The target was a DUF481 domain-containing protein from Octadecabacter.

Target sequence: MGYYDGTNGYEITLSYQYSENDSTVDEDSLLYDLEYTRDFGAAYYGFAKLQGTIESIPFDTSDNFLGFGVGYKIYDTRDIQWSVQGGVGYRVADLDTVSDLNEGALSLSSNYSNQINETLAITNDTDIIGSESDTVVYNDLGFNVSMTETLALRTSLVTEYHTDPAPGKDDTDNAFGVSLVYNFN

Starting minibinder sequence: ERRVYVAQFRFVFETDDGTRYVLITVIIIEDEDGKPTLRIHVVISTNEDFAARVLLRLRRAEERR

A model of the two together, with the target as the first chain:
């Protein structure tokens, strides 16, 4: 959910996942993302964000980030939107790995959207959060195709990289996603 | 009020390079006029938890359009 009054922006994202397999809970997690932005000048903005995950399977864990900084709108047109932002913040995590993490962090982001023509749009979202214990790089490369007035397709390649992943975890995760939307009218 | 129907599928494939997970969500939404919208989301990954996060991102992106 988002709201923008011409100067101030507010974004709220809440996402809950619950999954059972043969009467055993496989997934029970909450993802949240709260963001406030305030424009100053023609292309600059300040931001504050609070984001994280809270999970209960297999162990109770949480990973929270509170950060703030500034952003710059490289493009802000009807067809092209591209902004970059950088800031500092705190990461507070309980990963059930031995001890809780409380550390300062740096944040860099790039958000790109380009409506190339009536049928094709390209998006790329990159987020980097660097801290002493780990640096996380996230990338979502997407293609939106409006095949007809009633049929749309999106494909996404999503990559997440950790310089120092949690025990038992790979340093790189990839996922390929496809979404198809059809309106029967 | 709208009616929403959701079906979810999970497939596991073993390959020489490891396990791959395919998560599928099929959503049918009927508006007040009974006119349906079909949404299908498919995610493939070697990490099931990551696939689930990406699947959710795809569903949310379509909900905002």
């Amino acid at each position: 959910m988002g709201y923008y009054d011409g100067t101030n922006g507010y974004e709220i994202t809440l996402s809950y996942q619950y999954s059972e397999n043969d009467s055993t809970v496989d997934e029970d997690s909450l993802l949240y993302d709260l963001e406030y932005t305030r424009d100053f000048g023609a292309a600059y903005y300040g931001f504050a964000k609070l984001q994280g995950t809270i999970e209960s399977i297999p162990f109770d864990t949480s990973d929270n980030f509170l950060g703030f900084g500034v952003g710059y709108k490289i493009y802000d047109t009807r067809d092209i939107q591209w902004s970059v932002q950088g800031g500092v913040g705190y990461r507070v995590a309980d990963l059930d790995t031995v001890s809780d993490l409380n550390e300062g962090a740096l944040s860099l982001s790039s958000n790109y959207s380009n409506q190339i023509n009536e049928t094709l749009a390209i998006t790329n979202d990159t987020d980097i959060i660097g801290s002493e214990s780990d640096t996380v790089v996230y990338n979502d490369l997407g293609f939106n195709v409006s095949m007809t007035e009633t049929l749309a397709l999106r494909t996404s390649l999503v990559t997440e990289y950790h310089t120092d992943p949690a025990p038992g975890k790979d340093d790189t995760d990839n996922a390929f996603g496809v979404s198809l939307v059809y309106n029967f009218n | 009020e709208r009616r929403v129907y959701v079906a979810q599928f999970r497939f596991v494939f073993e390959t020489d390079d490891g396990t791959r997970y395919v998560l599928i969500t099929v959503i049918i939404i009927e508006d007040e006029d009974g006119k349906p919208t079909l949404r299908i989301h498919v995610v493939i990954s070697t990490n099931e938890d990551f696939a689930a996060r990406v699947l959710l991102r795809l569903r949310r992106a379509e909900e905002r359009r």

All structures and binding outcomes described here were computed, with no experimental measurement behind them.

The first mutant carried L38F, I44R and F50Y, and its modelled interaction was far weaker than that of the starting design. L38 and I44, in the binder's third strand, had formed backbone hydrogen bonds with target Y182 and F176, while F50, in the helix, had rested against target V158, T159, E160, D173, N174 and A175. The mutant could not be placed reliably on the target. A tyrosine hydroxyl may have fitted poorly in that patch, but its effect could not be separated from those of the strand changes.

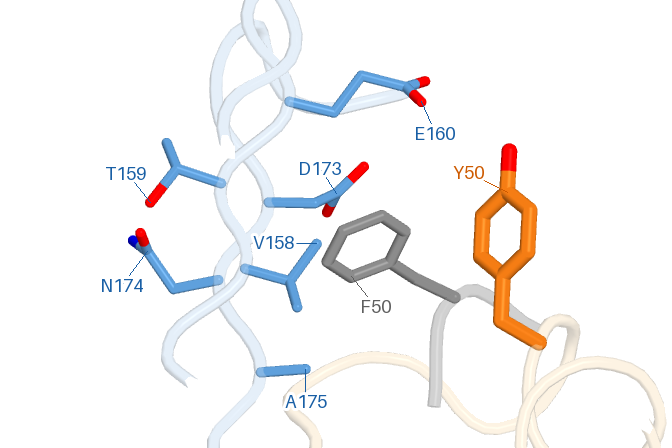
F50Y overlaid on the earlier pose, with the old side chain gray, the new one orange and target V158–E160 and D173–A175 blue. Throughout, dashed lines are the polar contacts of just the one model drawn; a bond that most other predictions lack is treated as absent in the text.

Combining H41R, N47K, A52G and L58V also had a large negative predicted effect. Binder H41 and N47 had hydrogen-bonded to target S179 and D173, L58 had lain against target G177, and A52 had lacked a steady partner. No dependable complex emerged. The longer basic side chains might have disrupted the polar contacts, or glycine and valine might have destabilized the helix.

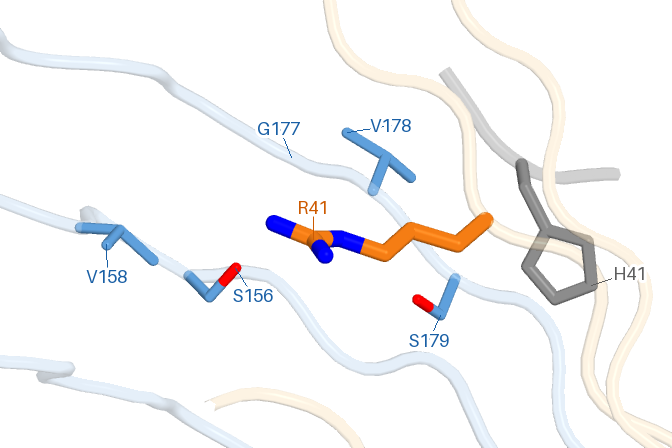
Binder substitution H41R with target S156, V158 and G177–S179.

With T37V, V42I and L58H, the modelled interaction was essentially unchanged, and the starting sequence remained the working design. Binder V37 touched target N183 without threonine's hydrogen bond, I42 kept the backbone pairing with target V178, and H58 exchanged contact with target G177 for hydrogen bonds to D140 and S156. Among other shifts, the salt bridge from binder R57 moved from target D140 to D127. Gains and losses may have cancelled.

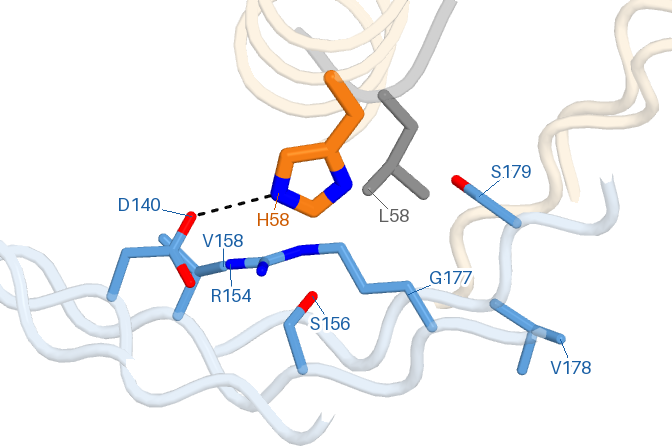
Binder substitution L58H with target residues including D140, S156 and G177.

The predicted effect of L56Q, R60A and R64S was positive, and this mutant became the working design. Whereas L56 had leaned on target Q17, Q56 hydrogen-bonded to target S29 and the S15 backbone and lay against L31. A60 and S64 only grazed the target, giving up R60's packing against target T13 and R64's bonds to target E11 and T13. Binder R57 gained contact with target L31 but lost its salt bridge to D140. Glutamine's amide, both a donor and an acceptor, plausibly suited this serine-bearing surface, although removing the arginines may also have helped.

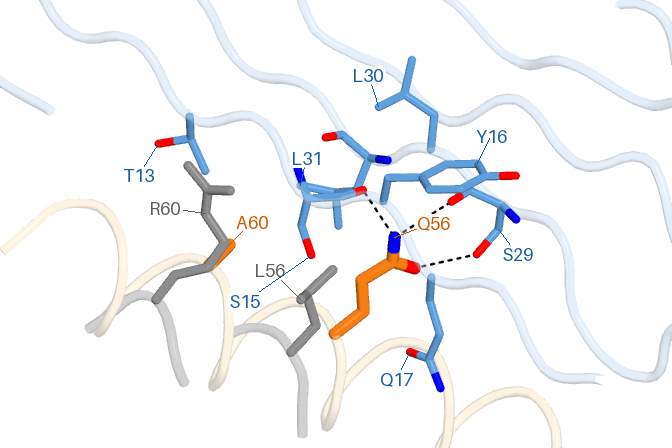
Binder substitutions L56Q and R60A with target T13, S15–Q17 and S29–L31.

Adding I40A, D49E and L58F was neutral in the prediction, and none was retained. Binder A40 kept its backbone bond to target L180 but lost the packing there. E49 reached target K169 for a salt bridge that the shorter aspartate had not made, and F58 extended its contact from target G177 to S156 and V158. These additions perhaps only offset the smaller strand residue.

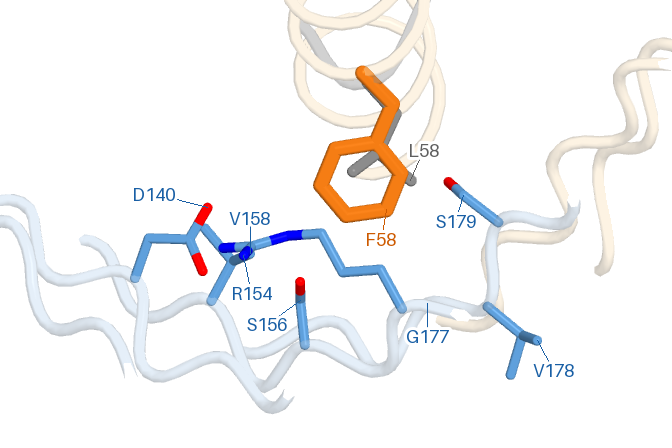
Binder substitution L58F with target residues including S156, V158 and G177.

P36F, F50Y and V54L together weakened the modelled interaction sharply, leaving no trustworthy binding arrangement. Binder P36 had paired with target F184, and V54 had shared target V158 and A175 with F50. Enlarging both helix residues could have crowded that patch. F50Y had now appeared in two large losses, though never alone.

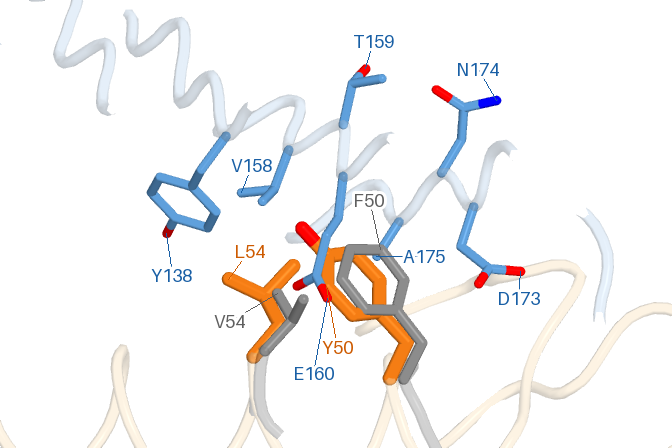
Binder substitutions F50Y and V54L with target Y138, V158–E160 and D173–A175.

For V43L, R53H, R57I and R59Y, the predicted effect was strongly negative. Binder R53 had formed a salt bridge with target E160, and R57 had lain across target L31 and Y138, whereas V43 and R59 had made only glancing contact. The new contacts could not be established, but losing the charge and reach of the arginines was a plausible cause.

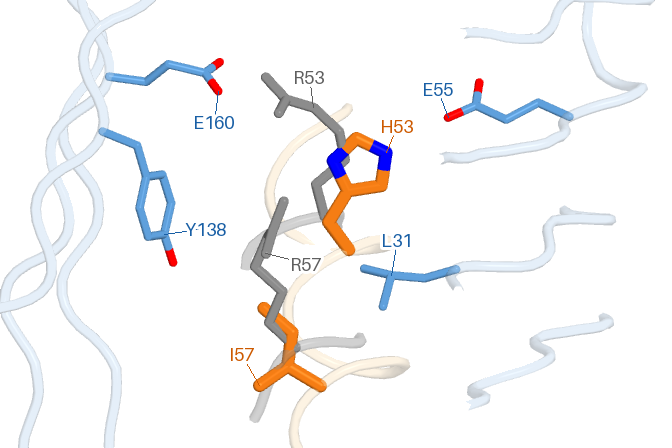
Binder substitutions R57I and R53H overlaid on the earlier pose, with target L31, E55, Y138 and E160.

The mutant bearing L38F, H41L and S45N likewise had a much weaker modelled interaction, and its position on the target was uncertain. Leucine could not reproduce the side-chain hydrogen bond from binder H41 to target S179, and asparagine may have been too large where S45 had bonded to the target N174 backbone beside A175. L38F, at the position paired with target Y182, again accompanied a loss without being isolated.

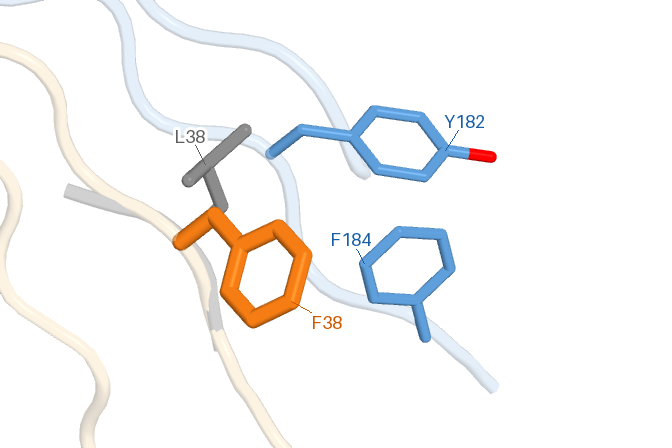
Binder substitution L38F with target Y182 and F184.

K35L, S45E and A52N had a severely negative predicted effect and gave no reliable complex. Binder K35 had only brushed target F184, and A52 target Q17 and E27. Suspicion therefore fell on S45E, which, like S45N, put a larger side chain where serine had fitted against target N174 and A175.

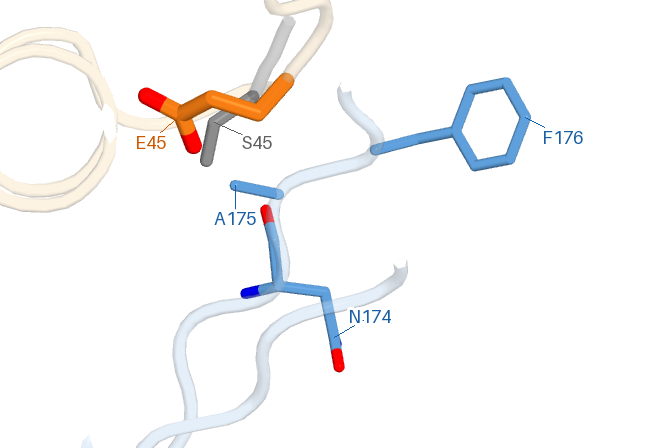
Binder substitution S45E with target N174, A175 and F176.

When R39L, I40S, Q56S and L58Y were introduced, the modelled interaction became weaker. Binder L39 still touched target V181, although binder E62 no longer did, and S40 retained only the backbone bond to target L180. S56 bonded to target S15 but lost S29 and L31, while Y58 traded target G177 for a hydrogen bond to S156. Binder D49 also came near the similarly charged target E27. Reduced packing and this repulsion may have outweighed the new bonds.

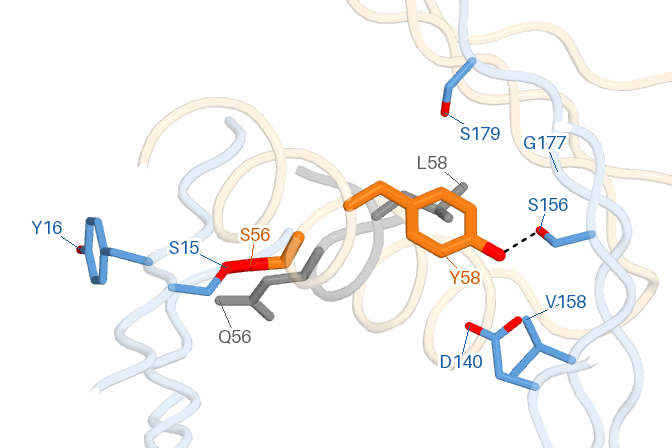
Binder substitutions Q56S and L58Y with target residues including S15, S156 and G177.

F11Y, H41N and L58R strengthened the modelled interaction and were carried forward. Binder position 11 had no steady target contact before or after, and N41 preserved the hydrogen bond to target S179. R58 left target G177 to lie against R154, despite their shared positive charge, and binder E62 lost contact with target V181. Arginines can stack, but these contacts did not clearly explain the gain.

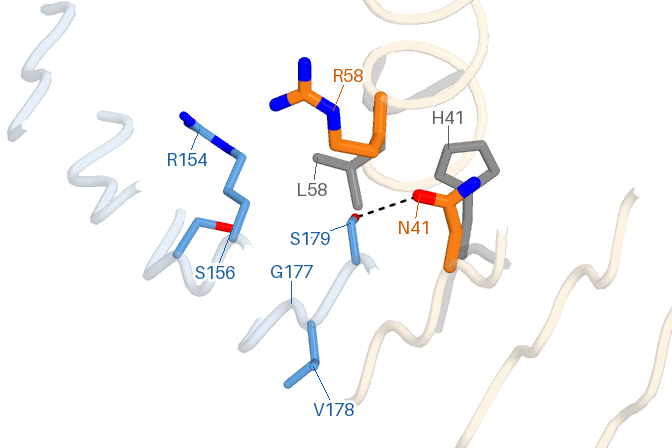
Binder substitutions L58R and H41N with target R154, S156 and G177–S179.

The next mutant added A7R, P36V, T46A and A52R, with a positive predicted effect, and became the working design. Where A52 had skimmed target Q17, R52 formed a salt bridge with target E27, and binder R59 gained a hydrogen bond to Q17. V36 maintained the backbone bond and packing with target F184, position 46 remained marginal to target N174, and position 7 still lacked a steady partner. The new charge pair was the most evident explanation, though it was not tested separately.

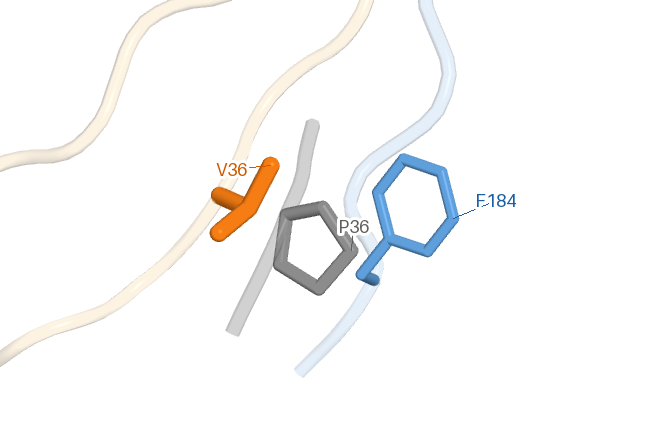
Binder substitution P36V with target F184.

After L38R, V43I and I44L, the modelled interaction was far weaker, with no credible placement. Binder L38 and I44 had paired with target Y182 and F176 through the backbone, and V43 had scarcely met target A175–G177. Those contacts did not account for so large a loss, although the side chains may have helped hold the strand in shape.

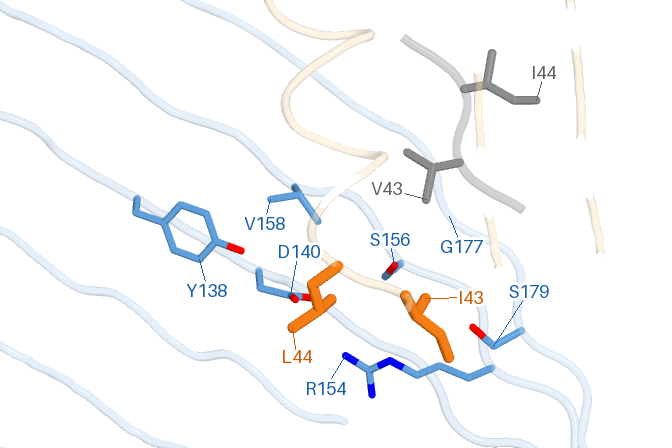
Binder substitutions I44L and V43I overlaid on the earlier pose, with target residues including S156, V158 and G177.

N47Q, F50S and R53K produced a large negative predicted effect, and the bound arrangement was unresolved. Serine removed the ring that had covered the patch around target V158 and A175, probably the most damaging change. Glutamine and lysine kept similar chemistry but altered the reach toward target D173 and E160, respectively.

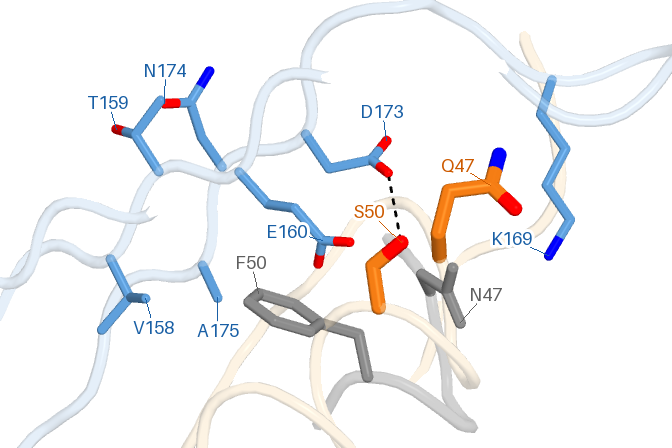
Binder substitutions F50S and N47Q with target V158–E160, K169 and D173–A175.

With Q56Y, R57L and R59Y, the modelled interaction weakened. Binder Y56 still rested on target Q17 but lacked the hydrogen bonds to S15 and S29, L57 kept target L31 but not Y138, and Y59 lost the bond to target Q17. The salt bridge between binder R52 and target E27 also disappeared, suggesting that this part of the helix depended on long polar side chains.

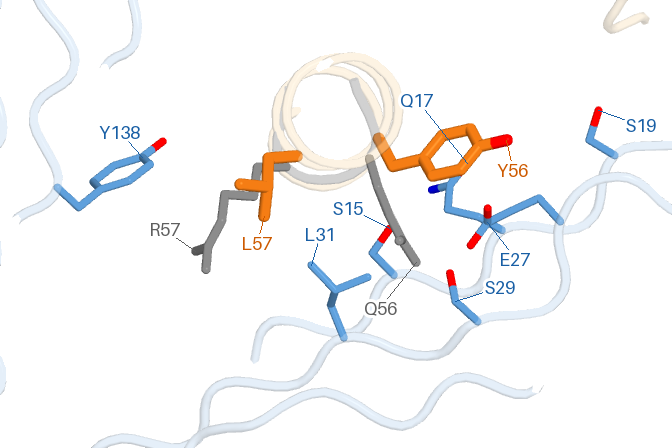
Binder substitutions Q56Y and R57L with target S15, Q17, S19, E27, S29, L31 and Y138.

The best design overall thus carried A7R, F11Y, P36V, H41N, T46A, A52R, L56Q, L58R, R60A and R64S, and its modelled interaction was far stronger than that of the start, with a confidently predicted interface.

Final sequence: ERRVYVRQFRYVFETDDGTRYVLITVIIIEDEDGKVTLRINVVISANEDFARRVLQRRRAAEESR

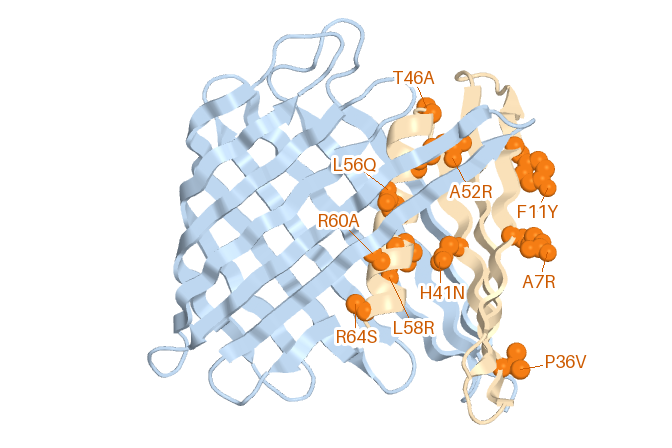
The final complex, with the target pale blue, the binder pale orange and side chains that differ from the start as orange spheres.

Taken together, the predictions favored a binder whose strand paired through positions 36, 38, 40, 42 and 44 with the target backbone from F184 to F176. They favored aliphatic side chains at those positions, a hydrogen-bonding residue at 41 for target S179, a small serine at 45 and asparagine at 47 for target D173. On the binder helix, the preferred set was F50 and V54 over target V158 and A175, glutamine at 56 for target S15 and S29, and arginines at 52, 53, 57 and 59 for target E27, E160, Y138 and Q17, respectively. Position 58 accepted varied chemistry, and the arginines at 60 and 64 were dispensable alongside Q56. Although every substitution was judged as part of a group, the predictions argued against replacing L38 or F50, enlarging S45, or stripping the helix of its polar side chains at 53, 56, 57 and 59.